Substitutions in a minibinder against a Cytophagales response regulator receiver domain-containing protein

Target sequence: MKSSGLTCIVDDNPDFRILIHHFFTQSCPQHSILLFASGQALLDALPQMSPPPSLILLDRHMPGLDGHQTLELLKQHPIYKRIPVVMISAQASRKEIDGCYESGVNSFLSKNPDFTSLQEALSTVCRYWLDLNLIPSAL

Starting binder sequence: SLYEVKSQLFKVELKIRVLNFLATIFKEQLAIVIKSGGKDKKAVAYLKEIGRDIAAVKKRKAQNVAEFKKLLAEYLASQ

Folding the sequences together gives this model.
Amino acid sequence: MKSSGLTCIVDDNPDFRILIHHFFTQSCPQHSILLFASGQALLDALPQMSPPPSLILLDRHMPGLDGHQTLELLKQHPIYKRIPVVMISAQASRKEIDGCYESGVNSFLSKNPDFTSLQEALSTVCRYWLDLNLIPSAL
Amino acid sequence: SLYEVKSQLFKVELKIRVLNFLATIFKEQLAIVIKSGGKDKKAVAYLKEIGRDIAAVKKRKAQNVAEFKKLLAEYLASQ
């Protein structure tokens, strides 16, 4: 359990998914990732995951079911509400950030255009949420 | 609105930066493979994995550059 955790990455941008996959492969090779192009695709896949993911990295702005709506559905679910959600956005107002925290997001990051800094931030996310953070056991 | 156009410009510019950075990653991974003469099988496999999308990445870059120019013209016209 401590040797590997599953991170689900949700972003509608295929190039950003490639980039995040690269950064995780370089920084966190001991952990598994799954990539989703939409919040709906994540929500559809979750019931088939046993155990549930240890971390969800969620884009805020996506067409259709957006990141905030996806967050709300996750945090309203009796099991999935326990999964840490780290939201990431290229641009978000203070009001949007505050709204996500009111809905129970665990952390909110900027898509920093300095990719060295972004890689360092994602390495920190991996270390904290997957290596250090103690997740609740099954009910 | 002008605020919406500015926000769109930022999003497209970020997409272009991602695509440029992916190009550097592809180049770096290729250099690793070439330096080993193709004998580093992990590097070859990783290059194949990330390199499958290189043509699509280049095409998406051209599309986003064209969109950026269009949005920039709209922004400048609205000043």

The site on this receiver domain-containing protein combined helices and loops. Helix 1 of the 79-residue binder lay across the target's acidic D15 and hydrophobic F16, I18, L19, F23 and F115, and reached loop residues A90, Q91 and P113. Binder helix 2 met target P14, D15, I18, H22 and T25.

All structures and binding changes were computed, not measured in the laboratory. Each trial made one substitution in the parent, the best binder up to that point.

Trial 1. With the parent as the baseline, I25M left predicted affinity about level. Binder I25 rested against target H22, and methionine did the same, suggesting that this contact did not need a branched side chain. The parent was retained.

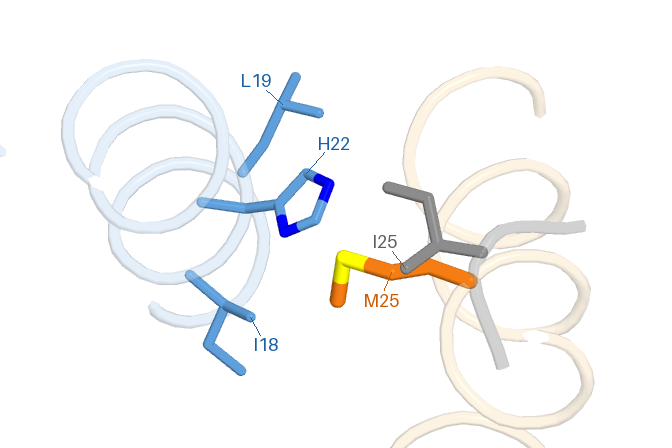
I25M near target I18, L19 and H22, with the old side chain in gray, the new one in orange and target residues in blue. These views use one predicted model apiece and draw its polar contacts as dashes; a bond that most other predictions lack is treated as absent in the text.

Trial 2. Against the target, L22Y made for a far worse predicted binder. Binder L22 sat among target D15, I18 and L19, whereas the variant could not be placed reliably. The tyrosine ring may have been too large for this space, and it was not kept.

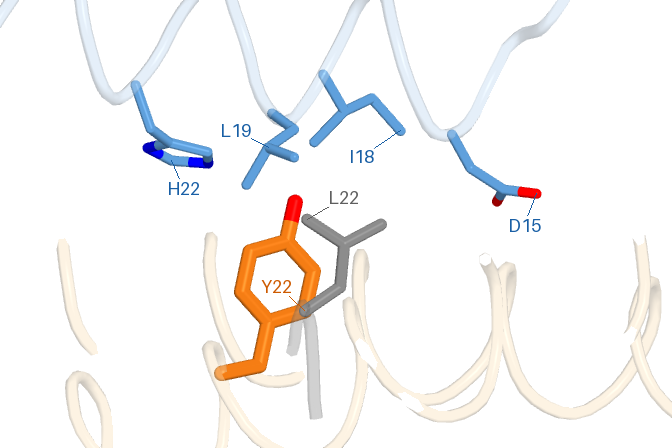
L22Y with target D15, I18, L19 and H22.

Trial 3. The L22M variant was predicted to bind much more weakly and was set aside. Leucine's fit against target D15, I18 and L19 again gave way to an uncertain binding mode. Since methionine is hydrophobic and similar in volume, shape probably mattered here as well as size.

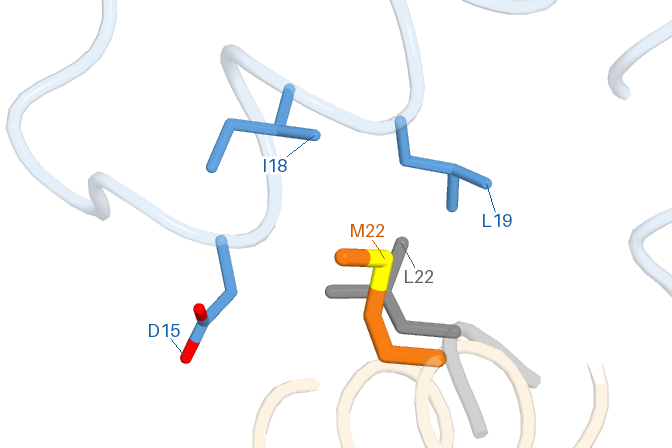
L22M with target D15, I18 and L19.

Trial 4. In the model, I25H left the binder holding the target about as tightly, and the parent stood. Histidine preserved the contact with target H22. Binder F21 gained a contact with that residue, while binder Y46 lost its packing and hydrogen bond there and binder L22 lost touch with target L19.

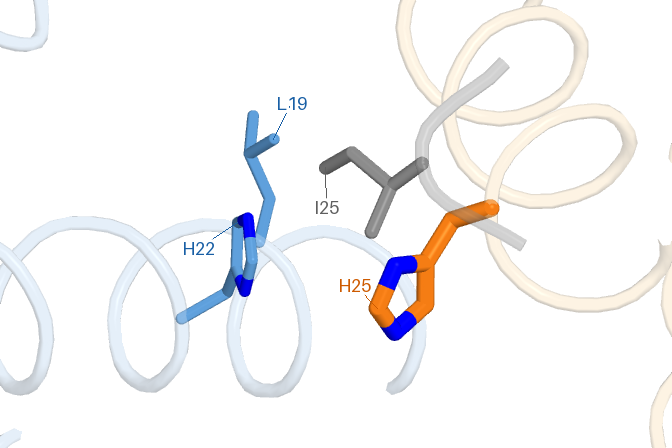
I25H with target L19 and H22.

Trial 5. As a variant of the parent, F21S was computed to be about equally effective. The phenylalanine ring had lain against target L19, F23 and F115, whereas serine only grazed L19 and F115. Helix 2 also lost contacts with target P14 and I18. The contacts did not explain why so much packing was dispensable. F21 was retained.

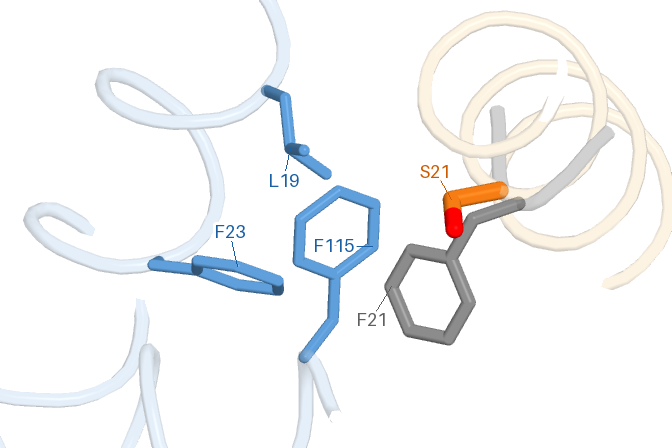
F21S with target L19, F23 and F115.

Trial 6. Relative to the parent, E49Y kept predicted affinity near baseline and was not adopted. Tyrosine settled against target H21, which glutamate had scarcely reached. Packing was lost between binder D53 and target I18 and between binder R60 and target D15, possibly offsetting the gain.

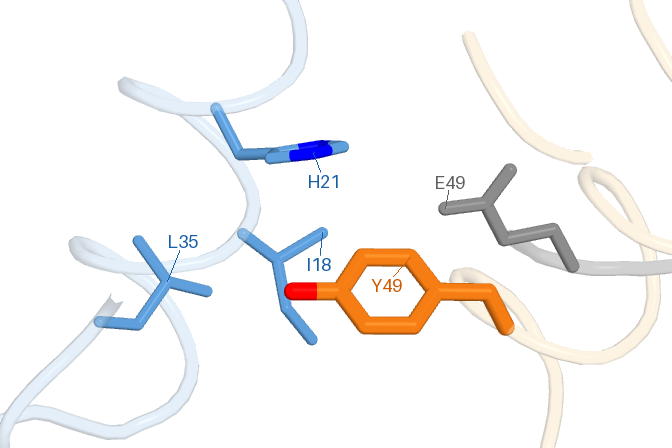
E49Y with target I18, H21 and L35.

Trial 7. R17T made for a far better predicted binder and became the parent. Arginine had leaned on target P113 and F115; threonine kept the F115 contact and hydrogen-bonded to the P113 backbone. The binder shifted, bringing its F10 and E13 onto target P113 and its K15 onto target D15. Meanwhile, binder V18 left target F16 and F115, and binder L19 left target D15. Removing a long, charged side chain from a nonpolar patch plausibly let helix 1 seat better.

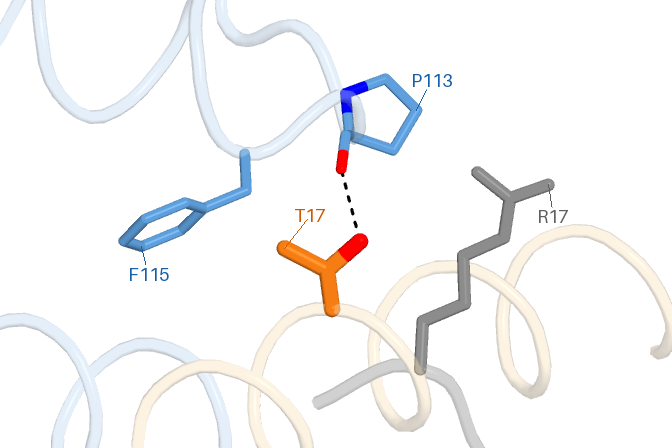
R17T with target P113 and F115, the old binder superposed on the new pose.

Trial 8. The D53L variant was expected to bind far worse than the new parent and was dropped. Binder D53 had contacted target I18 and hydrogen-bonded to target H22. Leucine could not form that bond and only brushed I18. The bond from binder T17 to target P113 also disappeared, as did the contact of binder F21 with target F115, suggesting that the aspartate helped position both helices.

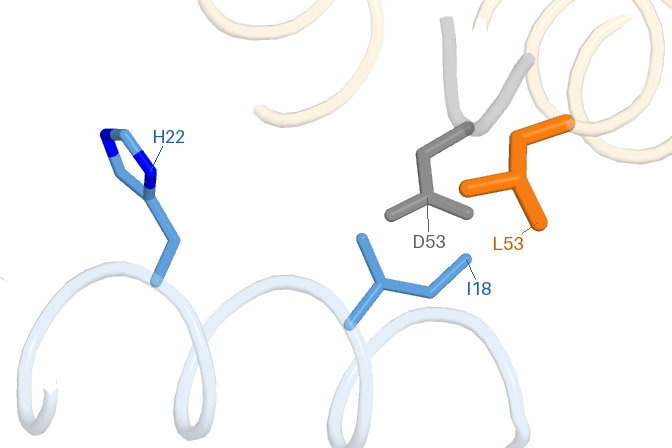
D53L with target I18 and H22.

Trial 9. By prediction, E28W left the binder holding the target far less tightly, so E28 stayed. The glutamate had only skimmed target Q26, and the variant gave no dependable arrangement of the complex. A bulky ring may have fitted poorly at this edge, but the contacts did not establish a cause.

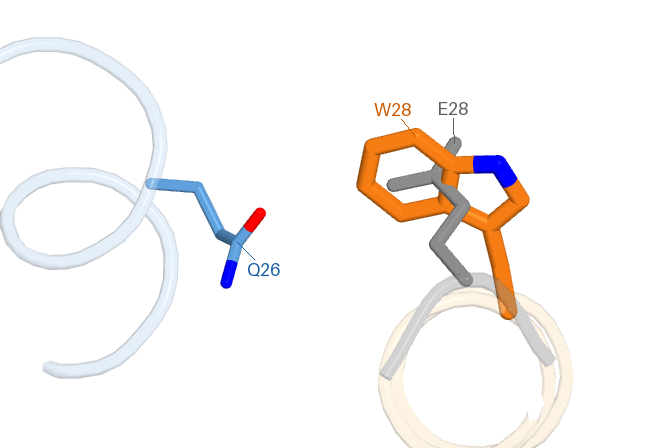
E28W with target Q26, the variant superposed on the earlier design's pose.

Trial 10. As a variant of the parent, F68Y was a much weaker binder in the model and was discarded. Neither residue made a persistent target contact. The binder nevertheless moved, its S7 and F10 engaging target Q91 while its E13 and K15 parted from target P113 and D15, respectively. The added hydroxyl may have acted indirectly, through the binder's own packing.

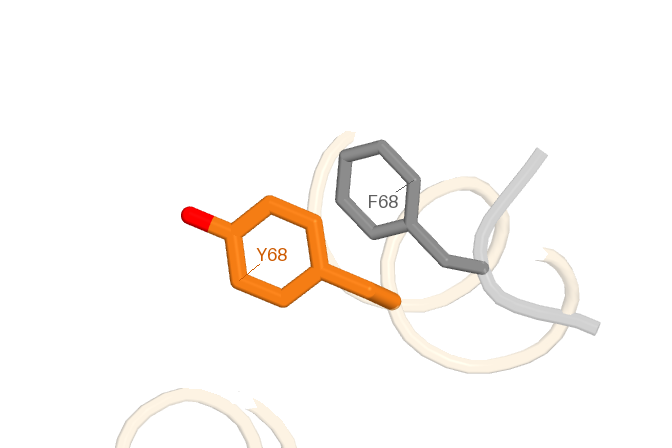
F68Y, with no target residue near enough to be drawn.

Trial 11. With the parent as the baseline, T17L held predicted affinity roughly steady. Leucine gave up the backbone hydrogen bond but lay against target L19, P113 and F115, while binder E13 lost its contact with P113. The earlier gain therefore probably owed more to removing arginine than to threonine's hydroxyl, although the added packing may have compensated for the bond. T17 was retained.

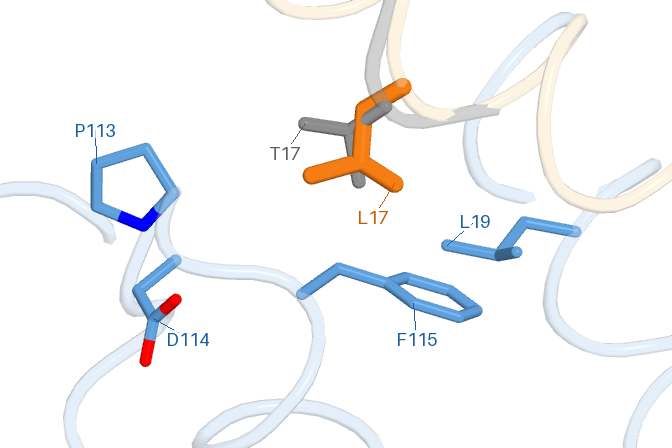
T17L with target L19, P113, D114 and F115.

Trial 12. Against the target, L22I made for a far worse computed binder and was rejected. In this parent, binder L22 contacted target I18 and H22; isoleucine met D15 and I18 instead. The binder shifted, its E13 leaving target P113 and its K15 leaving target D15. As even an isomer was poorly tolerated, the position appeared to need leucine's particular shape.

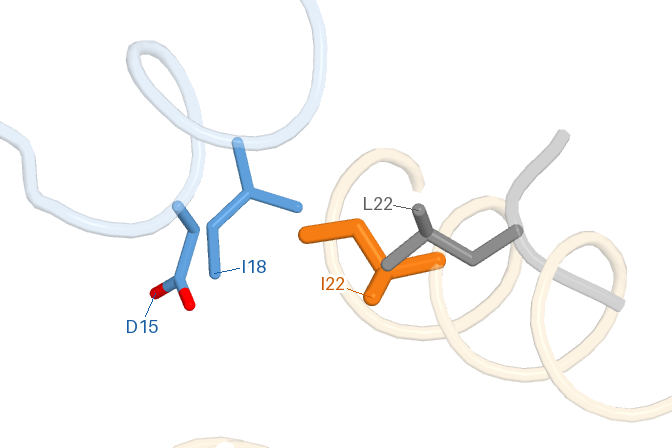
L22I with target D15 and I18, the old binder superposed on the new pose.

Trial 13. The I50K variant was predicted to bind far worse and was not carried forward. A marginal contact between binder I50 and target H22 became an equally faint one between lysine and target I18. The binder moved, with its L14 reaching target A90 and K111 and its E13 and K15 again losing their partners. Charge at this position may have disturbed hydrophobic packing that supported the interface.

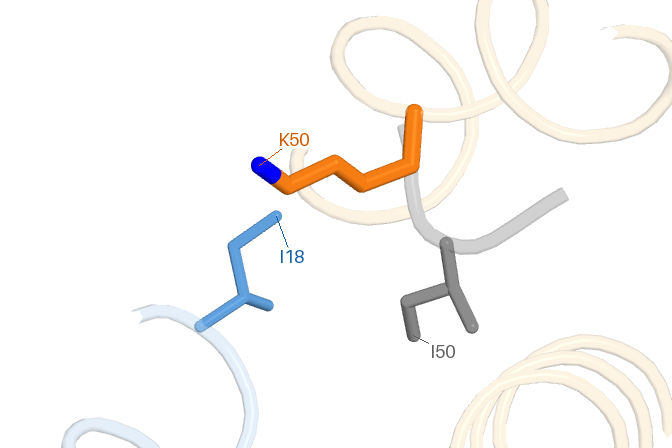
I50K with target I18, the old binder superposed on the new pose.

Trial 14. As modelled, I50N left the binder attached much less tightly, and the parent stood. Asparagine traded the light touch on target H22 for one on I18, and the binder shifted with the same losses at its E13 and K15. Because a small neutral residue also fared badly, loss of isoleucine's hydrophobic bulk was a likelier cause than charge alone.

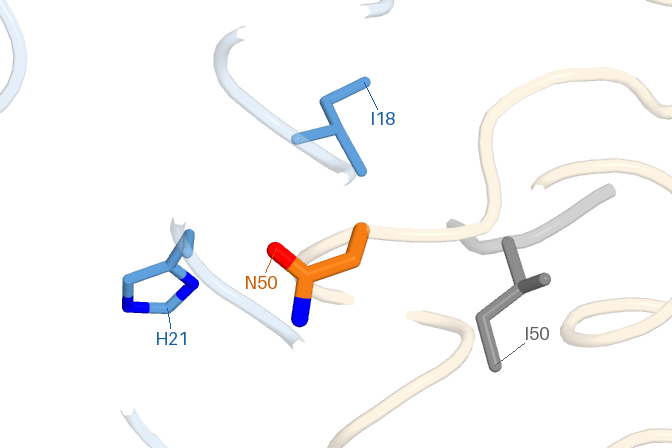
I50N with target I18 and H21, the old binder superposed on the new pose.

Trial 15. As a variant of the parent, F21Y was predicted to be about equally effective and was not adopted. Both rings contacted target L19, H22, F23 and F115, and tyrosine added a hydrogen bond to the H22 backbone. Together with the serine result in the earlier parent, this suggested a tolerant position.

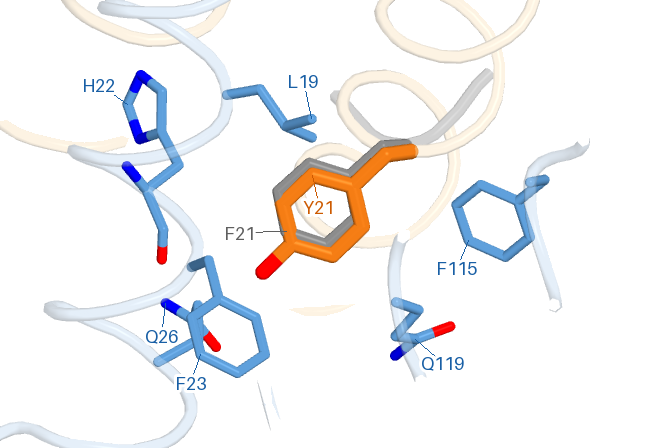
F21Y with target L19, H22, F23, Q26, F115 and Q119.

Trial 16. Relative to the parent, K15A greatly raised predicted affinity and was kept. Lysine had lain against target D15 and formed a salt bridge with it, whereas alanine hardly reached it. Binder Y3 gained a contact with target Q91, and binder V57 with target I18. The salt bridge may not have repaid the cost of confining and desolvating a flexible lysine, or the smaller residue may have allowed a closer fit.

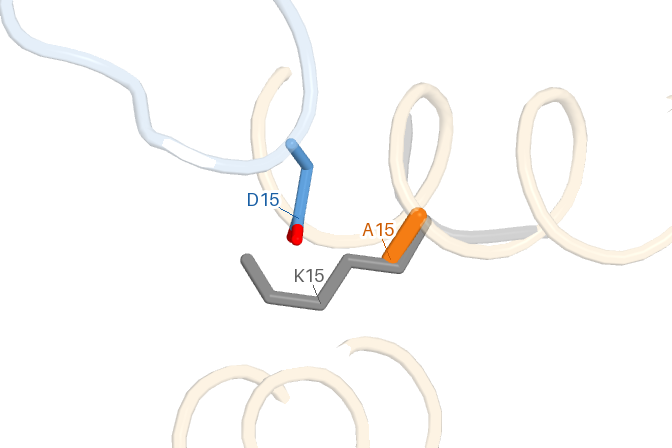
K15A with target D15.

The best design overall was K15A+R17T, predicted to bind far better than the starting binder, with a confidently modelled interface.

Final binder sequence: SLYEVKSQLFKVELAITVLNFLATIFKEQLAIVIKSGGKDKKAVAYLKEIGRDIAAVKKRKAQNVAEFKKLLAEYLASQ

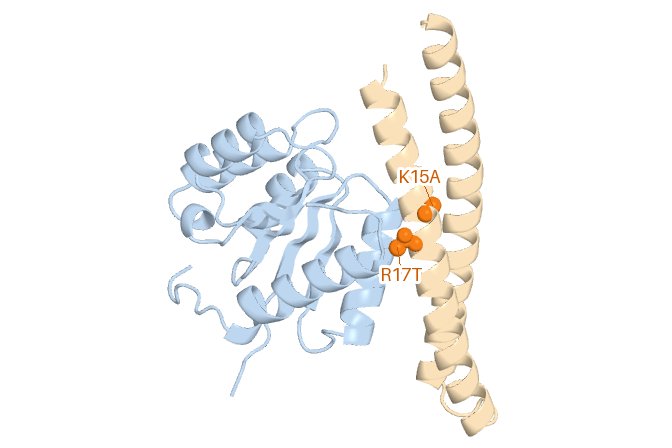
The final complex, with the target in pale blue, the binder in pale orange and the K15A+R17T side chains as orange spheres.

The predictions favored a largely hydrophobic face on binder helix 1, with F10 against target A90, K111 and P113, and L14 and V18 around target D15. Leucine at binder position 22, against target I18 and H22, was preferred over every replacement tried. Position 17 was best served by threonine or leucine beside target P113 and F115, and position 15 by the small alanine. On helix 2, the predictions favored aspartate at 53, hydrogen-bonded to target H22. Binder Y46, E49 and R60 supplied further polar links, to target H22 and Q26, H21, and D15, respectively, although Y46 and R60 were never varied.

Binder positions 21, 25 and 49 tolerated the substitutions tried, without predicted benefit. The predictions argued against the long basic residues K15 and R17, polar replacements for I50, leucine at 53, tryptophan at 28 and tyrosine at 68. Overall, they appeared to favor side chains that let the helices seat well over those that merely added a contact.